Researcher: The surface this binder covers is a helix and a neighbouring stretch of strand on a SnoaL-like domain-containing protein from Nocardia.

The target sequence is: MIATDLVRQFYATQVHALDDGDFDGYAATFGPGSIFRIAGGPTLRGRDEIVGHSLLMRSERSLRGAIQRHYMFDYSIRAMPSGTCVRACVLTVESSPGRPAIPTGIISCEDLLTPADDGGIWVESRNAELLG

The starting minibinder, 67 residues long, is: MKRRKKEISEEDEKLVRKVLSFLKKMKKSGELGDYVIPLRVLADLLEEYSDELANEAKDILDDYEKR

Modelled complex:
Amino acid sequence: MIATDLVRQFYATQVHALDDGDFDGYAATFGPGSIFRIAGGPTLRGRDEIVGHSLLMRSERSLRGAIQRHYMFDYSIRAMPSGTCVRACVLTVESSPGRPAIPTGIISCEDLLTPADDGGIWVESRNAELLG
Amino acid sequence: MKRRKKEISEEDEKLVRKVLSFLKKMKKSGELGDYVIPLRVLADLLEEYSDELANEAKDILDDYEKR
């Protein structure tokens, strides 16, 4: 089982990469054969599709001059034969010119984390669901 | 009707070109369906910035929408 502090640091790294537009760094937090399932939306297979989806979502915001931040919390960490299962909540916040920052989504994530080739960890699978 | 094109930053142009490249790959693999609505939104938005990029986005949609 992976220590709680390592899980928190891992997700902080992932969220900062995504929010900063560091898509190479973001891709590296997923396994090369990883699967990211969005309930009611696409299933993203592998790093290229995961990054491509993120690029699409970011392009619309960037053209509007809007920014988004992800806040990941309420980690529930459980050891499983296939790896470390993490359940977490994600809050998204968007800021636009001339407007205050507002919450834009509450997301439930269930992740399977596995050992990465470099001795760290990565997401092998993610199931995400927009709750509200 | 007399709308001037908005300026697009080099960073935004790079981002959009990466997005369009990705969507062309998804179209080739037959997986464009989940992206049709957001691509249409992007194409409409791009009309305010670049006819070239807007037309490229619309070209991705045309073959799909005629099926």

How do they meet?

Modeller: The binder's first two helices lie against the target helix, covering its leucines L55, L56 and L63, with target glutamates E49 and E60 alongside. All structures and binding outcomes here are predictions, with no measurements behind them. Residues belong to the binder unless I call them the target's.

Researcher: What does D12->S/F22->M/L23->R do?

Modeller: It is expected to reduce affinity greatly. In the first helix, D12 hydrogen-bonds to target S62, F22 covers target E49 and G52, and L23 meets target L56. The variant has no reliable placement. Arginine may suit that leucine poorly, but the mutations cannot be separated.

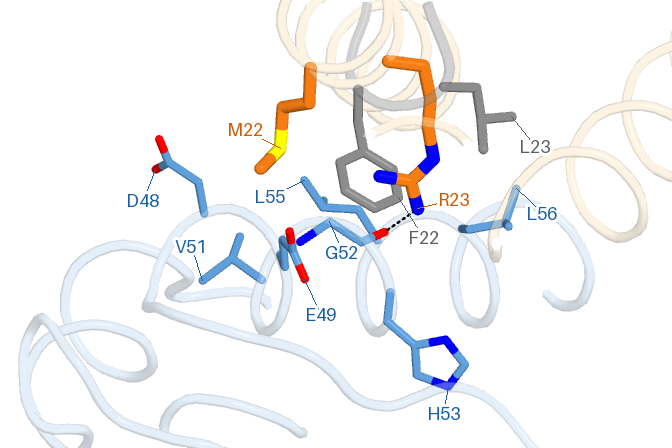
F22->M/L23->R near target E49, G52 and L56, with old side chains gray, new ones orange and target residues blue. Dashes in these pictures mark polar contacts in a single prediction; the text follows the consensus of the predictions, so the two can differ.

Researcher: And L15->T/K58->M?

Modeller: Predicted affinity is lower than the start's. L15 rests against target L55, R58 and S59, whereas the shorter threonine only grazes L55 and S59. Position 58, in the binder's third helix, makes no lasting contact either way.

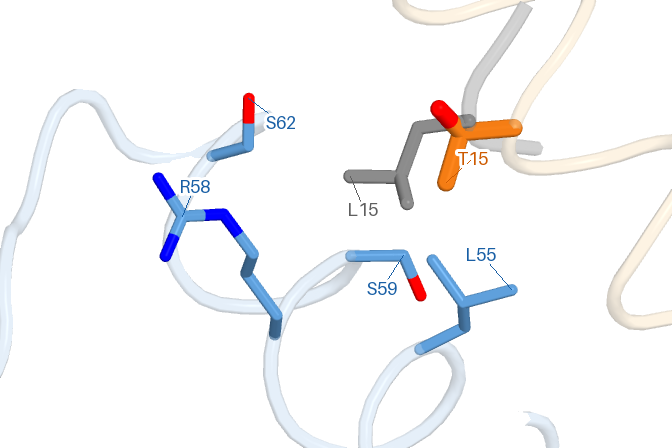
L15->T beside target L55, R58 and S59.

Researcher: What about V16->A/V41->R?

Modeller: This is predicted to boost binding greatly, and becomes the running best. V16 skims target S59 and L63, alanine only S59. In the second helix, V41 brushes target E60, while arginine holds no steady contact. Elsewhere, L42 gains target S59 and D34 gains target G41. The helices may settle better, though these contacts hardly explain so large a gain.

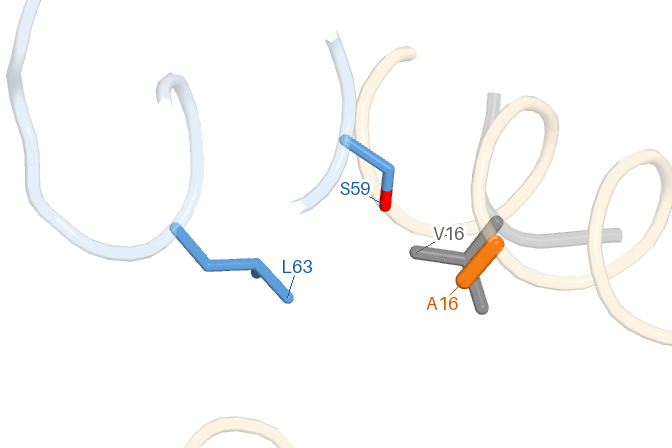
V16->A beside target S59 and L63.

Researcher: On that background, how does D12->N/A16->T fare?

Modeller: The calculation disfavors it. Asparagine keeps the hydrogen bond to target S62, but both position 16 and L42 lose touch with target S59. A branched side chain at 16 may hinder close approach, although the lost charge at 12 could also matter.

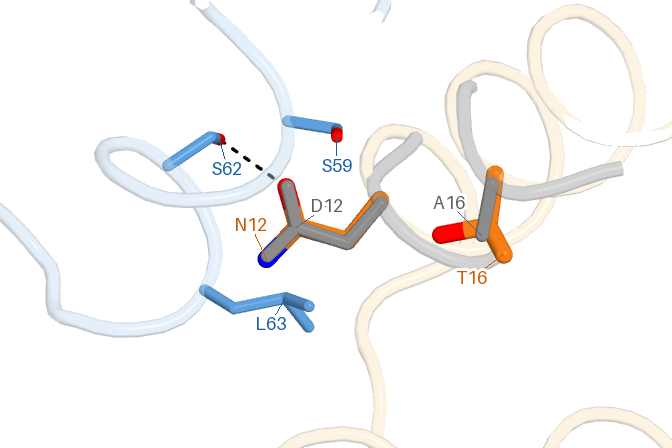
D12->N/A16->T with target S59, S62 and L63.

Researcher: What happens with V19->L/Y49->L?

Modeller: The predicted effect is strongly negative. V19 sits against target L55 and L56, and Y49 both touches target L63 and hydrogen-bonds to its backbone. Leucine adds bulk at 19 and cannot make that bond at 49. Either might matter, but no dependable pose emerges.

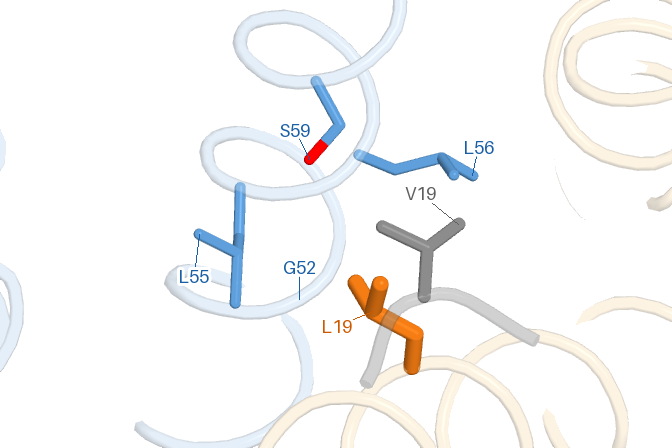
V19->L among target G52, L55, L56 and S59.

Researcher: And V19->R/F22->V?

Modeller: Predicted affinity is far lower. The binder's placement is uncertain, so I can only infer that a long, charged residue suits target L55 and L56 badly, or that valine cannot replace the ring over target G52.

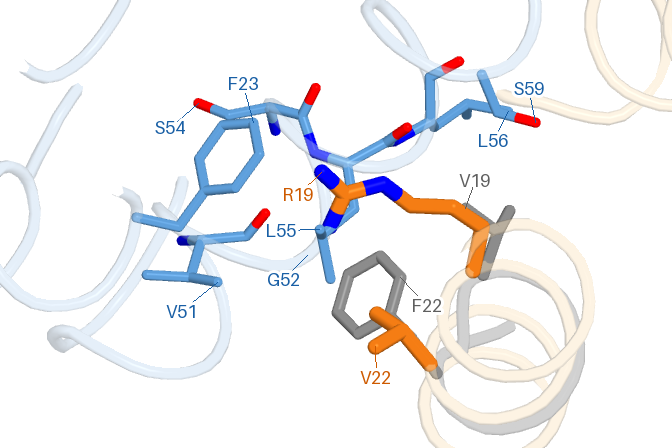
V19->R/F22->V laid onto the earlier design's pose, near target G52, L55 and L56.

Researcher: How about F22->I/D34->N/L42->F?

Modeller: It is heavily disfavored by the calculation. Isoleucine only brushes target G52 and L55, and N34 keeps target P42 but loses G41. F42 extends beyond leucine's contacts to target E60 and L63, while Y35 leaves target L56. The added bulk may shift the second helix.

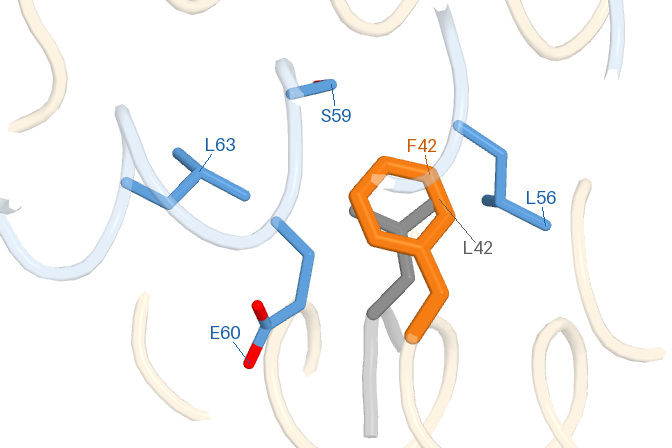
L42->F among target L56, S59, E60 and L63.

Researcher: What comes of L15->D/D34->R?

Modeller: It is predicted to diminish binding sharply. R34 retains the contacts with target G41 and P42, but D15 keeps only target L55, losing R58 and S59. A carboxylate against that leucine plausibly pays for shedding water.

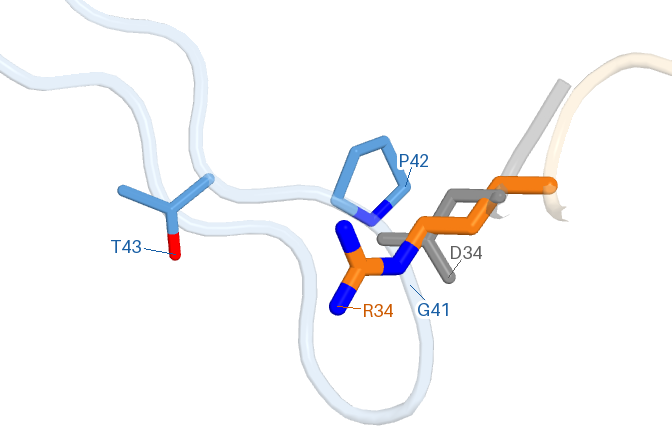
D34->R beside target G41, P42 and T43.

Researcher: And L15->Y/F22->M/M26->E?

Modeller: Affinity is expected to be much reduced. No trustworthy pose shows the new contacts. M26 lies against target E49, so glutamate there could be repelled, and tyrosine may crowd the space by target L55.

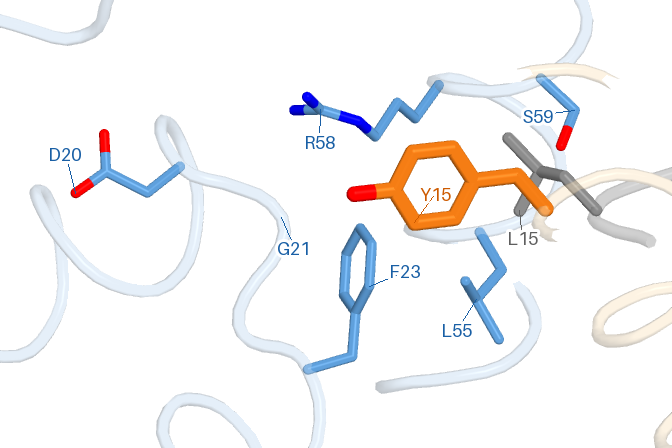
L15->Y near target L55, R58 and S59.

Researcher: What does L15->T/V19->A do?

Modeller: It is expected to enhance affinity, and becomes the running best. T15 keeps target L55, R58 and S59, A19 keeps target L55 and L56, and K18 now reaches L55 too. Threonine fitted loosely in the earlier variant, so perhaps alanines at 16 and 19 let it approach more closely.

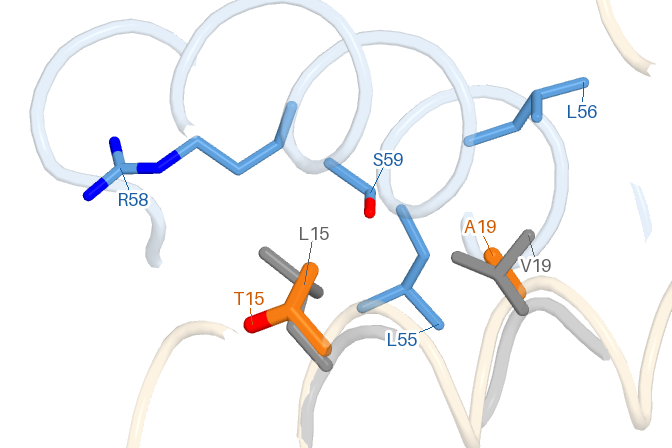
L15->T/V19->A with target L55, L56, R58 and S59.

Researcher: From there, what about E10->P/P38->V?

Modeller: Predicted affinity is essentially unchanged, so neither mutation is kept. Position 10 has no steady target partner before or after. V38 adds target E60 to proline's contacts with L56 and M57, but T15 loses target R58 and A19 loses target L55, possibly offsetting that.

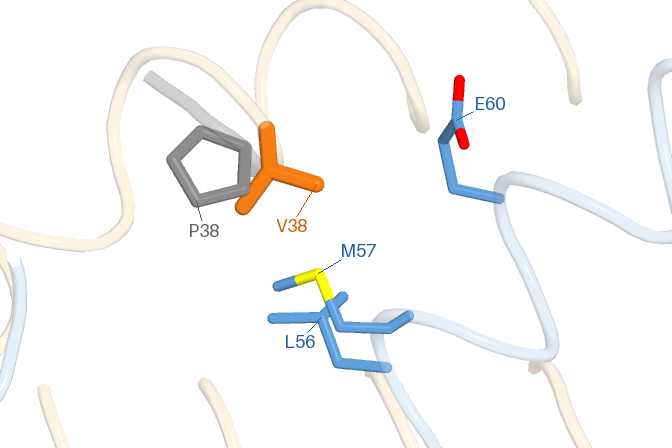
P38->V beside target L56, M57 and E60.

Researcher: And G33->E/D34->G?

Modeller: The predicted effect is about neutral, and the running best stays. Neither residue at 33 engages the target. Glycine at 34 gives up most of the contact with target G41 and P42, suggesting that this contact contributes little.

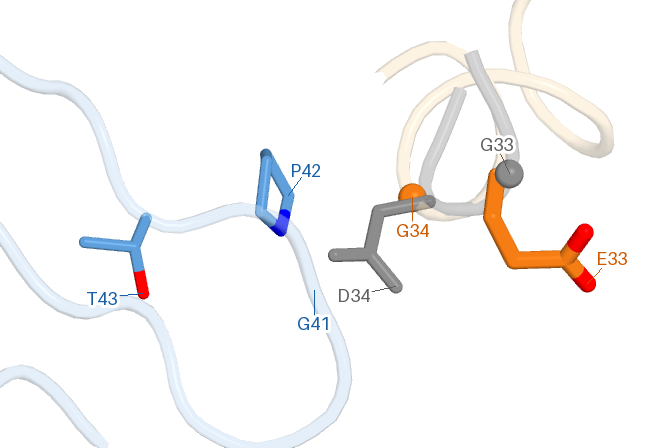
G33->E/D34->G near target G41, P42 and T43.

Researcher: How does D12->E/A16->K fare?

Modeller: The calculation strongly disfavors it. D12 and A16 touch the target only lightly in the running best. Both replacements hydrogen-bond to target S62, and lysine also lies along target S59 and L63. However, I8 loses target L63 and T15 loses target R58 and S59, so the longer side chains may prop the helix away.

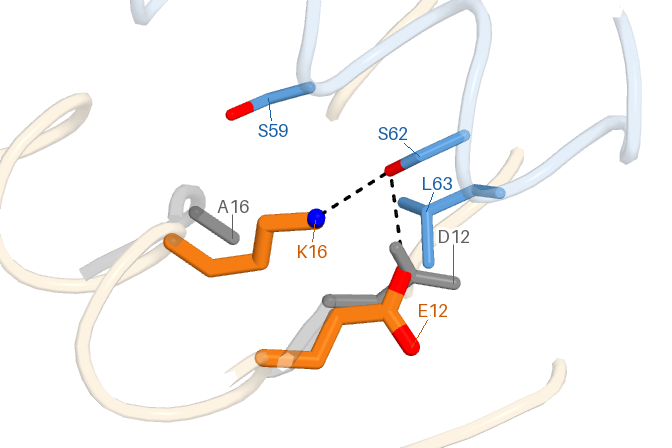
D12->E/A16->K with target S59, S62 and L63.

Researcher: What about T15->S/L42->R?

Modeller: Predicted affinity is much lower. Serine, lacking threonine's methyl group, merely skims target L55 and S59. R42 turns leucine's contact with target S59 into a hydrogen bond and reaches target L56, but A19, P38 and L46 each lose a target leucine. The polar gain seems not to repay the lost nonpolar contact.

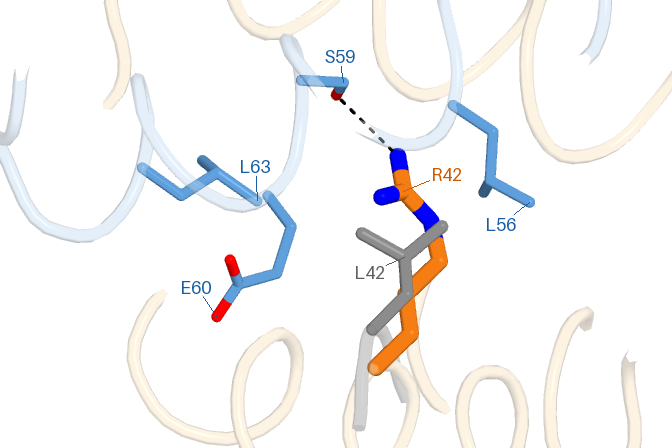
L42->R among target L56, S59, E60 and L63.

Researcher: And F22->Q/E31->H?

Modeller: The predicted effect is negative. Glutamine stays by target G52, touches target V51 and hydrogen-bonds to the backbone of target D48. Histidine removes a like charge near target E49 and meets target R45. Yet T15 loses target L55 and A19 loses target L56, which may outweigh those gains.

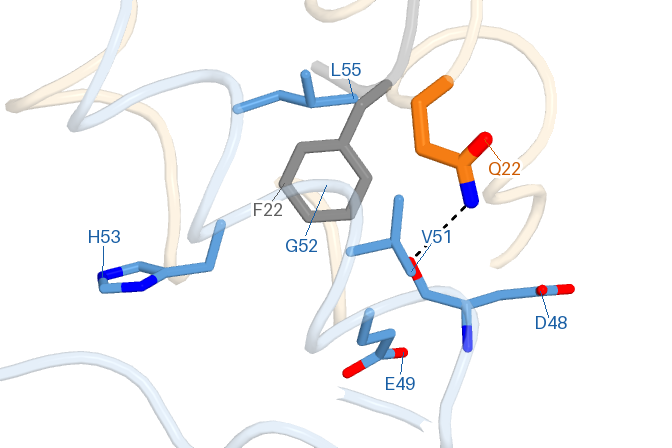
F22->Q near target D48, E49, V51 and G52.

Researcher: What happens with L23->T/K27->N/P38->V?

Modeller: It is favored by the calculation and becomes the running best. T23 keeps target L56, position 27 still has no steady contact, and V38 again adds target E60. Y35 gains a hydrogen bond to target H53 and contact with target M57. Since P38->V gave no gain alongside E10->P, the credit stays with the combination.

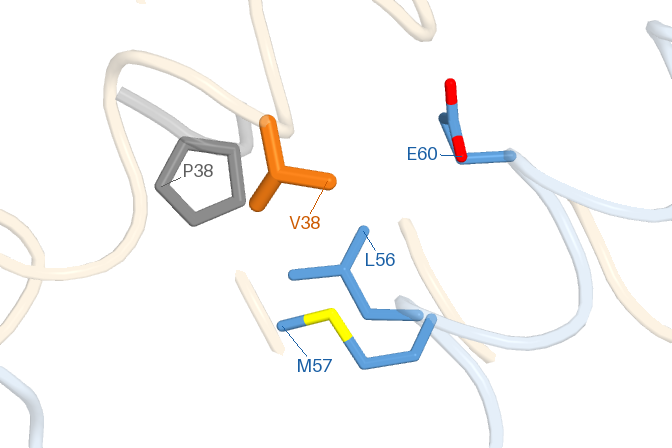
P38->V with target L56, M57 and E60.

Researcher: And I8->V/E31->I/L45->E?

Modeller: That is predicted to diminish binding greatly. Shortening loop residue I8 loosens its contact with target L63, and I31 only grazes target E49. E45 still meets target L63 and R64, but puts a negative charge beside target E60 where leucine lay, probably causing repulsion.

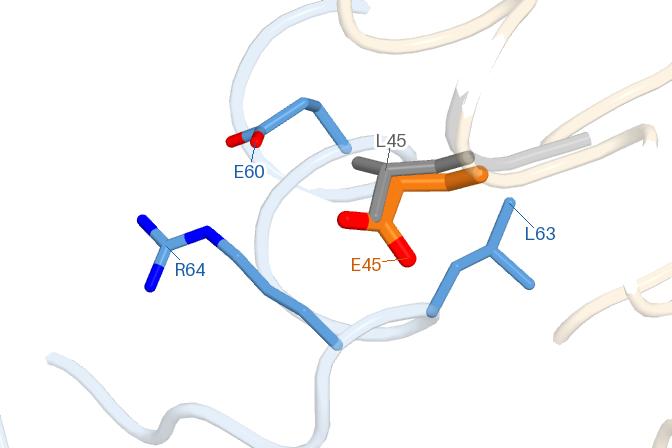
L45->E beside target E60, L63 and R64.

Researcher: Which design is best overall?

Modeller: The one combining V16->A/V41->R, L15->T/V19->A and L23->T/K27->N/P38->V. Its predicted affinity is far higher than the start's, and its interface is confidently modelled.

Its sequence is: MKRRKKEISEEDEKTARKALSFTKKMNKSGELGDYVIVLRRLADLLEEYSDELANEAKDILDDYEKR

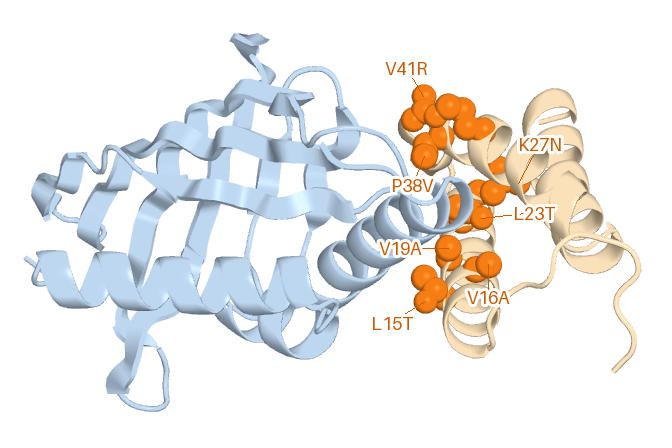
The whole final complex, with the target pale blue, the binder pale orange and side chains that differ from the start as orange spheres.

Researcher: So what does this target want from a binder?

Modeller: The predictions favor close, largely nonpolar cover of its leucines. On the first helix, that means compact residues facing target L55, L56 and S59: alanines at 16 and 19 and, in their company, threonines at 15 and 23. F22 lies over target G52, where the absent side chain leaves room for a ring, and D12 hydrogen-bonds to target S62.

On the second helix, Y35 and V38 cover target L56 and M57, L42 meets target S59, and L45, L46 and Y49 join I8 around target L63. Both tyrosines add hydrogen bonds, and in the final model R41 forms a salt bridge with target E60.

The predictions disfavor variants with bulky or charged residues at 15, 16 or 19, larger ones at 42, acids at 26 or 45, or a replacement for F22, although each of these came with other mutations. Above all, they argue against gaining a hydrogen bond at the cost of contact with the target's leucines.